The target is an NB-ARC domain-containing protein from Oryza meridionalis, possibly just one domain of it: MPLHSLRSLHLGYCGSIPQLPERLGGLTALTEPSIWNCGGIKFLPESIQQLTNLLILDIAACPELKLWCTADENVMKLAHIKRKLSIRA

The starting binder is a nanobody, numbered sequentially along its chain: EVQLVESGGGVVQPGGSLRLSCAASGSDFSINAMAWYRQAPGKQRELVALITSGGRIKSADSVKGRFTISRVNAKDTVYLQMNSLRPEDTALYYCYMLEKGTDSIDQYWGQGTLVTVSS

The predicted pose of the binder on its target:
Amino acid sequence: MPLHSLRSLHLGYCGSIPQLPERLGGLTALTEPSIWNCGGIKFLPESIQQLTNLLILDIAACPELKLWCTADENVMKLAHIKRKLSIRA
Amino acid sequence: EVQLVESGGGVVQPGGSLRLSCAASGSDFSINAMAWYRQAPGKQRELVALITSGGRIKSADSVKGRFTISRVNAKDTVYLQMNSLRPEDTALYYCYMLEKGTDSIDQYWGQGTLVTVSS
């Protein structure tokens, strides 16, 4: 499957990964990514704003990323998500 | 339970104005981001304008200069002033809250208020 047609990306148990790459914005077909139990990820890349087909972003058990999502400047980067933004501790 | 109640929709001629209101309850309004989205028949829901708890605003390019989002925290209310309305603005307009809860950040939607711009 070519990466530009990938609709779902599920990241789990990624405690040692310090960040998601800026190339994430190239996955323009993504609609429903999820990230869970990735305690080392502290922010989403700026390129998240390029993912204009996002319907759902589901984040769980990622405390640093949850904190990042509470800041006004970062909320604005997620305004393109059309259906559901869910961020759980 | 978070509740969002929209009002102010109606039928208006092109070039006219409407002001939408959304009264929120069940959450600490002052810390939450609020927005208006719209859905026209046969189209996907789209962001119209968002206002953060700190008052920063993001608007869709299609409505810039014509629509203004605002909030009055003392009234738990977000507004959308819509000027220079066009037939393509016809849609169901939804109030939206991004609610910062104790254990989660979740979104809530109102039931919508219909805006019809008839030519």

The site on the target comprises a helical stretch from Lys66 to Leu78, a loop from Ala79 to Arg83, and a strand from Lys84 to Arg88. The binder's CDR2 meets the helical residues Asp72, Glu73 and Met76, its framework meets the loop, and its CDR3 reaches both helix and strand.

All structures and outcomes here are computed predictions, unverified by experiment. Each trial makes several swaps in the parent, the best design so far.

## Trial 1: positions 103 and 105

Introduce Asp103→Tyr + Ile105→Ser and what you get is no clear shift in predicted binding. In the parent's CDR3, Asp103 pairs backbones with target Ala89, while Ile105 pairs with Ile87 and packs against it, Lys66, Cys69 and Thr70. Both replacements merely graze Lys66. The binder shifts, and its framework finds new hydrogen bonds to target Lys82 and Arg83, which may compensate. The parent stays.

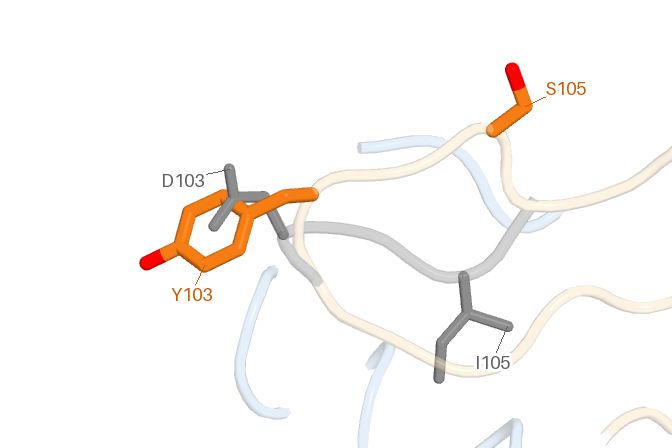
Ile105→Ser and Asp103→Tyr, with the old binder laid onto the new pose; close-ups show old side chains gray, new ones orange and target residues blue, though none is near enough here. Throughout, dashed lines are the polar contacts of just the one model drawn; only those that persist from model to model count as bonds in the text.

## Trial 2: positions 54 and 98

As a result of Gly54→Ser + Leu98→Tyr, predicted affinity is gained. In CDR2, Ser54 keeps glycine's backbone hydrogen bond to target Asp72 and adds one from its side chain. In CDR3, Tyr98 packs on target Val75 and Leu85 as leucine does, but also hydrogen-bonds to the backbone of Cys69. Each swap adds a hydroxyl that finds a partner, so either could explain the gain. This variant becomes the parent.

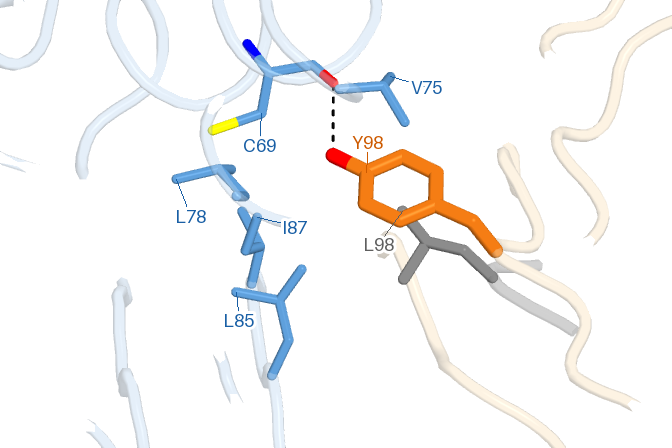
Leu98→Tyr beside target Cys69, Val75, Leu78, Leu85 and Ile87.

## Trial 3: positions 53, 106 and 107

On the matter of Ser53→Arg + Asp106→Gln + Gln107→Phe, predicted binding suffers. In CDR3, Gln106 gains packing on target Lys84, and Phe107 extends glutamine's contact with Lys84 and Leu85 to Ile81 and the Arg83 backbone. However, the binder shifts, and both position 53 and Thr52 in CDR2 lose their hydrogen bonds to target Asp72. Those losses may outweigh the new packing. The parent stays.

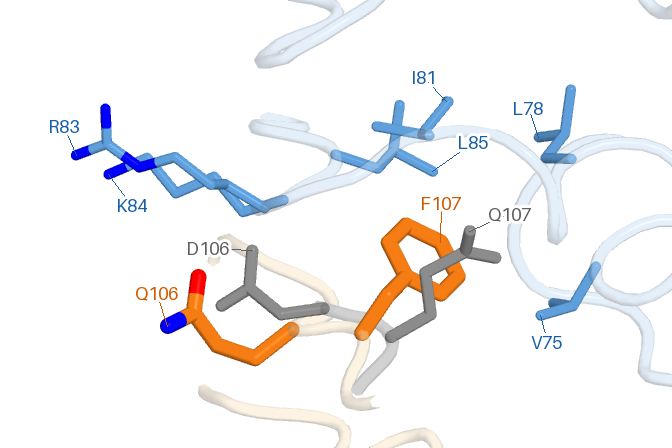
Gln107→Phe and Asp106→Gln near target Ile81, Arg83, Lys84 and Leu85, with the old binder laid onto the new pose.

## Trial 4: positions 103, 104 and 106

The Asp103→Glu + Ser104→Ile + Asp106→Gln variant, set against the parent, is predicted to be a stronger binder. Where Ser104 only skims the target strand, Ile104 packs on Arg88, whose long hydrocarbon stem can support a nonpolar neighbor. Glu103 remains peripheral, Gln106 now brushes target Leu85, and binder Ile105 trades packing on Ile87 for Lys66. Ile104 is a plausible source of the gain, but is not tested alone. All three swaps carry forward.

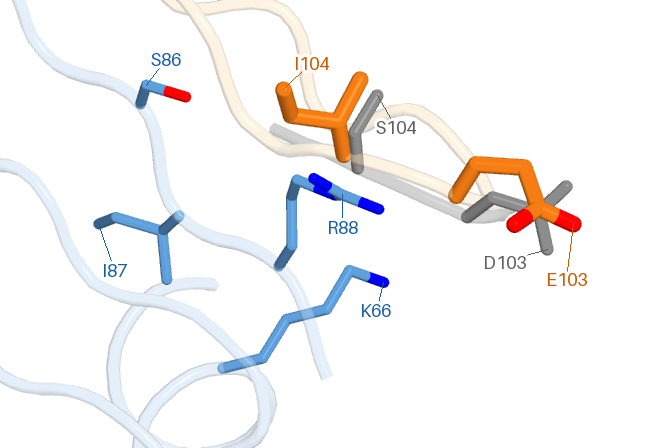
Asp103→Glu and Ser104→Ile beside target Lys66, Ser86, Ile87 and Arg88.

## Trial 5: positions 53, 100 and 101

The predicted affinity of the Ser53→Leu + Lys100→Arg + Gly101→Lys variant comes out far behind the parent's. In the parent, Ser53 hydrogen-bonds to target Asp72, Lys100 contacts Thr70 and forms a salt bridge with Asp72, and the Gly101 backbone bonds to Lys66. The variant has no reliable docked structure. Replacing glycine may restrict the CDR3 backbone and put a positive charge near Lys66, but this is conjecture. The parent stays.

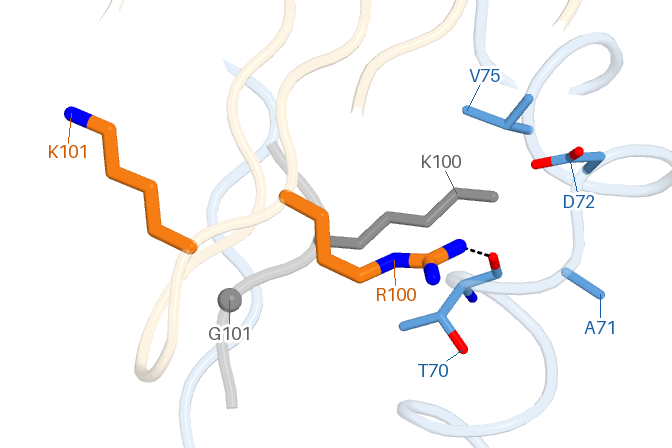
Lys100→Arg and Gly101→Lys near target Thr70, Ala71, Asp72 and Val75.

## Trial 6: positions 100 and 102

Introduce Lys100→Val + Thr102→Ser and predicted binding is about unchanged. Val100 still packs on target Thr70, but gives up lysine's hydrogen bond to that residue's backbone and its salt bridge with Asp72. Those polar contacts appear dispensable, perhaps because water competes for them. Ser102 keeps threonine's bond to target Lys66, which is made through the binder's backbone. The parent stays.

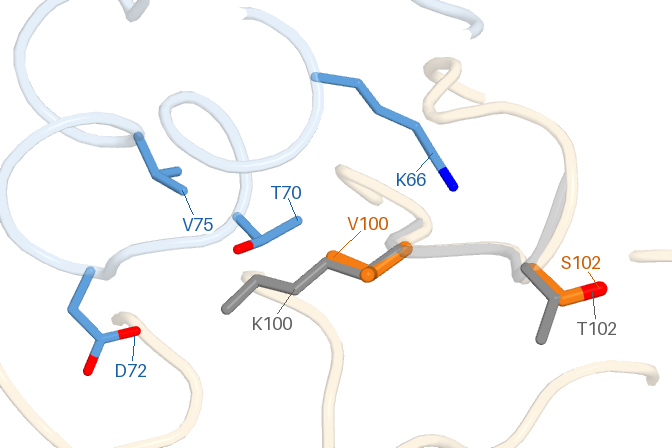
Lys100→Val and Thr102→Ser near target Lys66, Thr70, Asp72 and Val75.

## Trial 7: positions 52, 56 and 98

As a result of Thr52→Arg + Arg56→Tyr + Tyr98→Asp, much predicted affinity is lost. The parent's Thr52 fits against target Asp72 and Met76, Arg56 lies on Glu73 and Met76, and Tyr98 covers Val75 and Leu85. No dependable pose emerges for the variant. Arginine may be too large for threonine's place, and aspartate would bring charge to a hydrophobic patch. The parent stays.

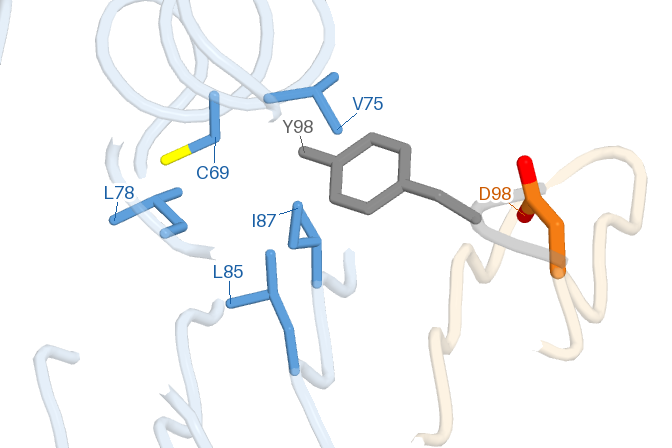
Tyr98→Asp with target Cys69, Val75, Leu78, Leu85 and Ile87.

## Trial 8: positions 53, 100 and 107

On the matter of Ser53→Arg + Lys100→Val + Gln107→Phe, predicted binding improves. Phe107 gives up glutamine's hydrogen bond to the target's Lys84 backbone but spreads its ring along Ile81 through Leu85. Framework residues Arg45 and Trp109 gain hydrogen bonds to target Lys82. Val100 keeps the packing on Thr70, while Arg53 loses serine's bond to Asp72 and makes only glancing contact.

This variant becomes the parent. It contains every swap from trial 3, now with different residues at 100, 103 and 104, so the value of a swap seems to depend on its surroundings.

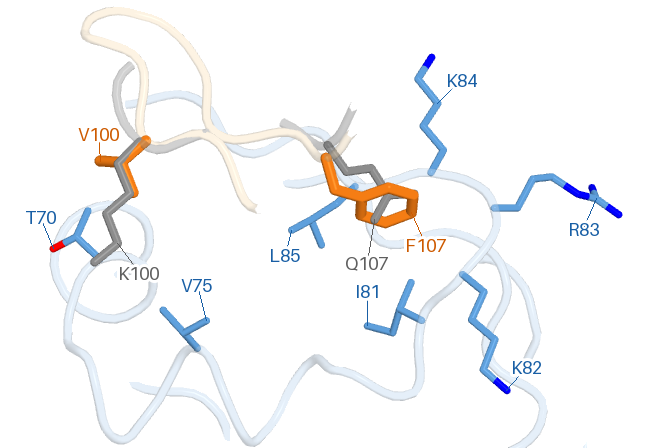
Gln107→Phe and Lys100→Val with target Thr70, Val75 and Ile81 through Leu85.

## Trial 9: positions 54, 57 and 104

The Ser54→Lys + Ile57→Glu + Ile104→Val variant is predicted to be a much weaker binder than the parent. Lys54 loses serine's hydrogen bonds to target Asp72, despite its complementary charge, and Glu57 loses a faint contact with Met76. CDR3 slips along the target strand: position 104 moves from Ser86 and Arg88 to Lys84, and binder Ile105 pairs with Leu85 instead of Ile87. Binder Tyr98 and Val100 also lose packing, so the damage looks widespread. The parent stays.

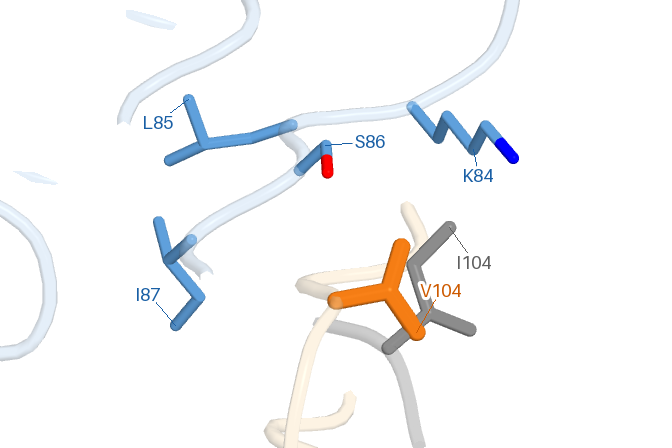
Ile104→Val near target Lys84 through Ile87, with the old binder laid onto the new pose.

## Trial 10: positions 58 and 98

The modelled affinity of the Lys58→Arg + Tyr98→Phe variant comes out far behind, although both swaps are conservative. The parent's Lys58 packs on target Met76 and hydrogen-bonds to its backbone, and Tyr98 bonds to the Cys69 backbone. The variant cannot be placed with confidence. Phenylalanine lacks the hydroxyl, but so does the starting leucine, which docks, so that loss is an incomplete explanation. Arginine's bulkier tip may also fit poorly. The parent stays.

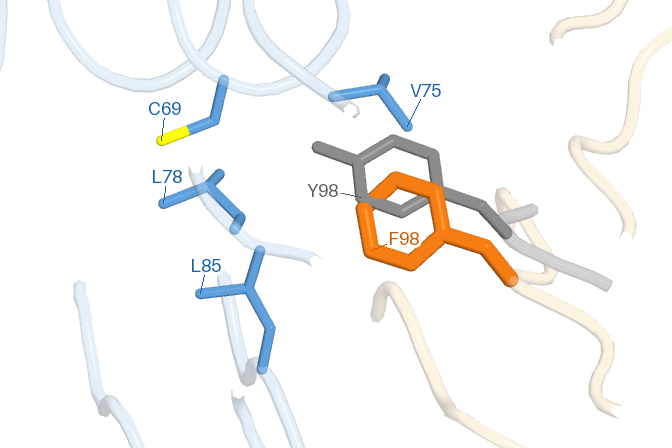
Tyr98→Phe beside target Cys69, Val75, Leu78 and Leu85.

## Trial 11: positions 50, 102 and 106

Introduce Leu50→Ile + Thr102→Ser + Gln106→Gly and what you get is a steep decline in predicted binding. In the parent, Leu50 packs on target Met76, Thr102 bonds to Lys66, and Gln106 brushes Leu85. The variant's placement is uncertain. Since Ser102 is tolerated in trial 6, suspicion falls on isoleucine's different branching or glycine's loosening of CDR3. The parent stays.

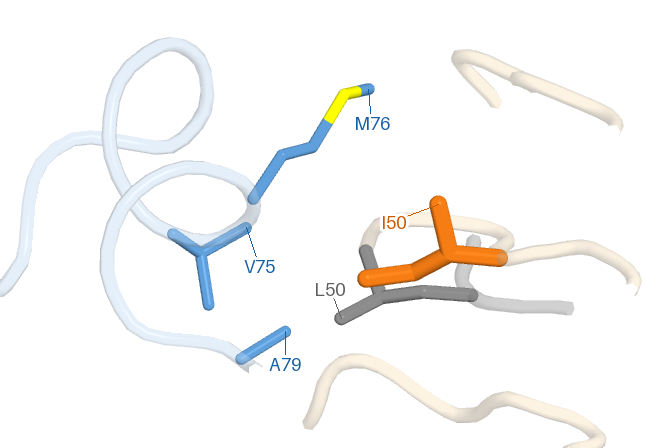
Leu50→Ile near target Val75, Met76 and Ala79.

## Trial 12: positions 54, 58 and 103

As a result of Ser54→Lys + Lys58→Arg + Glu103→Asp, predicted affinity falls sharply. No trustworthy pose is found. The parent's Glu103 only grazes the target around Lys66 and Arg88, and earlier parents dock with aspartate there. The likelier causes lie in CDR2, where Ser54 holds target Asp72 and Lys58 holds Met76. The parent stays.

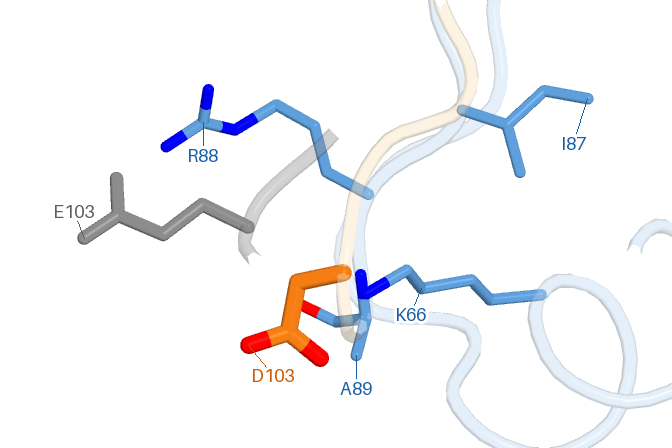
Glu103→Asp near target Lys66, Ile87, Arg88 and Ala89, with the variant laid onto the parent's pose.

## Trial 13: positions 54, 57 and 107

On the matter of Ser54→Asn + Ile57→Tyr + Phe107→Val, modelled binding suffers. Asn54 keeps a side-chain hydrogen bond to target Asp72 but loses the backbone one. Tyr57, like isoleucine, hardly reaches Met76. Val107 retains packing on target Lys84 and Leu85 but falls short of Ile81 through Arg83, and the framework's bonds to that loop rearrange. The smaller covered surface plausibly contributes to the decline. The parent stays.

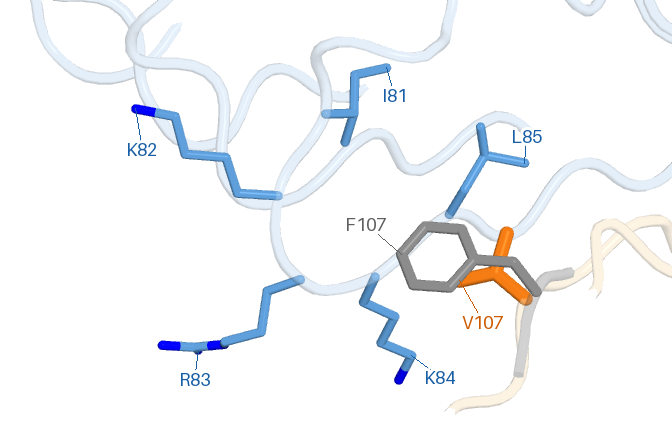
Phe107→Val beside target Ile81 through Leu85.

## Trial 14: positions 98 and 105

The Tyr98→Glu + Ile105→Pro variant is expected to be a far weaker binder than the parent. It has no convincing pose, so we reason from chemistry. Glutamate would put charge where tyrosine covers target Val75 and Leu85. Proline lacks a backbone NH, which could disrupt the pairing that Ile105 makes with target Ile87. The parent stays.

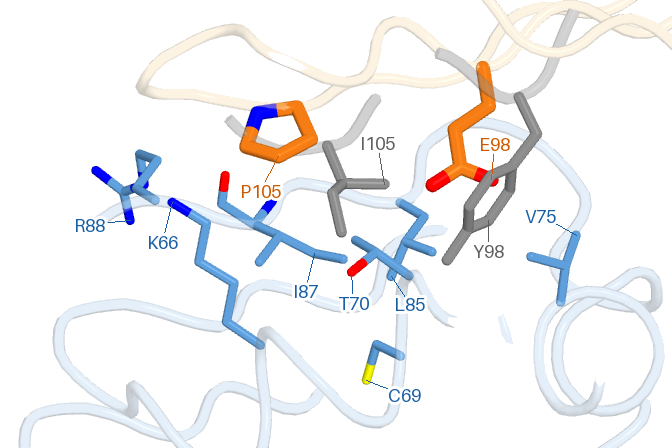
Ile105→Pro and Tyr98→Glu near target Lys66, Cys69, Val75, Leu85 and Ile87.

## Trial 15: positions 53, 58 and 105

The predicted affinity of the Arg53→Asn + Lys58→Ile + Ile105→Leu variant comes out far behind. Its binding geometry is unresolved. Arg53 has little contact to lose, but isoleucine cannot supply Lys58's hydrogen bond to target Met76. Leucine may also fit differently from Ile105 against target Lys66, Cys69 and Ile87, although trial 1 tolerates serine there in another pose. The parent stays.

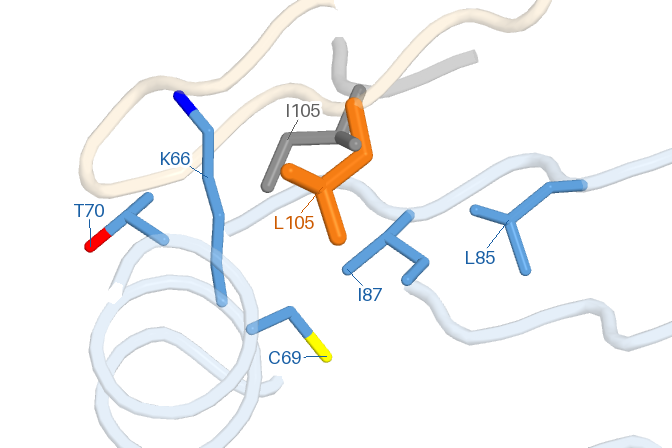
Ile105→Leu near target Lys66, Cys69, Thr70 and Ile87, with the variant laid onto the parent's pose.

## Trial 16: positions 50 and 104

Introduce Leu50→Ser + Ile104→Met and what you get is a large decline in predicted binding. Ser50 retains only a trace of leucine's contact with target Met76, and Met104 lies on Lys84 rather than Ser86 and Arg88. The binder shifts, with CDR3 slipping much as in trial 9, and binder Thr52 loses its bond to Asp72. Either swap could start this displacement. The parent stays.

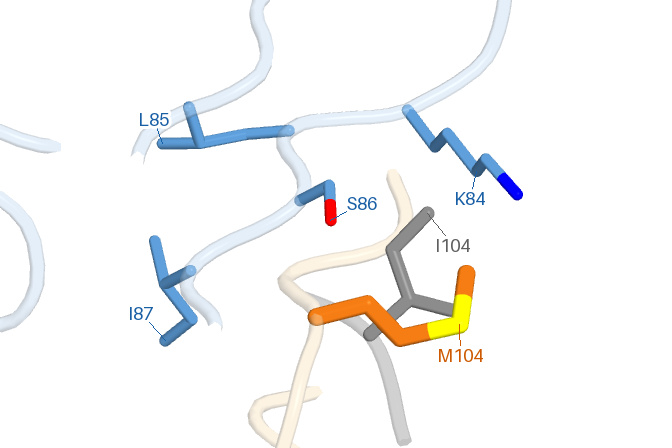
Ile104→Met near target Lys84 through Ile87, with the old binder laid onto the new pose.

## The resulting design

The best design is the trial 8 variant, with a confidently modelled interface and far better predicted binding than the start. It carries Ser53→Arg + Gly54→Ser + Leu98→Tyr + Lys100→Val + Asp103→Glu + Ser104→Ile + Asp106→Gln + Gln107→Phe.

Its sequence is: EVQLVESGGGVVQPGGSLRLSCAASGSDFSINAMAWYRQAPGKQRELVALITRSGRIKSADSVKGRFTISRVNAKDTVYLQMNSLRPEDTALYYCYMYEVGTEIIQFYWGQGTLVTVSS

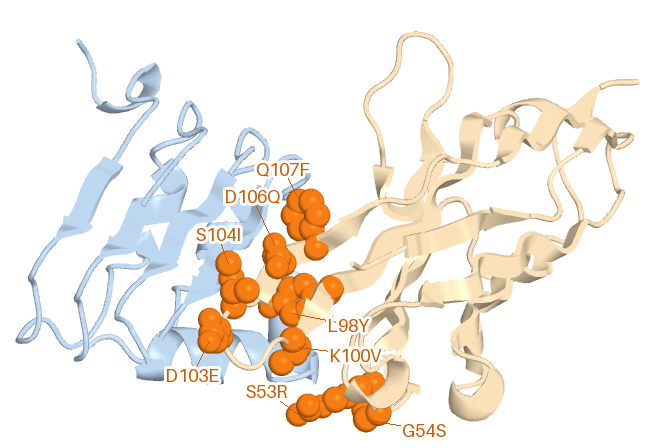
The whole final complex, target pale blue and binder pale orange, with side chains that differ from the start as orange spheres.

## What this target wants

Since swaps are never tested singly, these preferences are inferences. Against the target helix, the predictions favor small hydroxyl side chains at binder positions 52 and 54 for Asp72, with Leu50 and Lys58 holding Met76. They favor tyrosine at 98, covering target Val75 and Leu85 while bonding to Cys69. Valine suffices at 100, beside the backbone bonds from Gly101 and Thr102 to target Lys66.

Along the target strand and loop, they favor isoleucine at 104 and 105, with Ile105 paired to Ile87, and a broad aromatic ring at 107. Framework Tyr37, Arg45 and Trp109 secure target Ala79 and Lys82.

The predictions argue against long cationic side chains at 52 or 54, acids at 98, proline at 105, and replacing Leu50 or Lys58, even conservatively. Overall, they favor added packing that preserves both the CDR2 hold on the helix and the CDR3 register along the strand.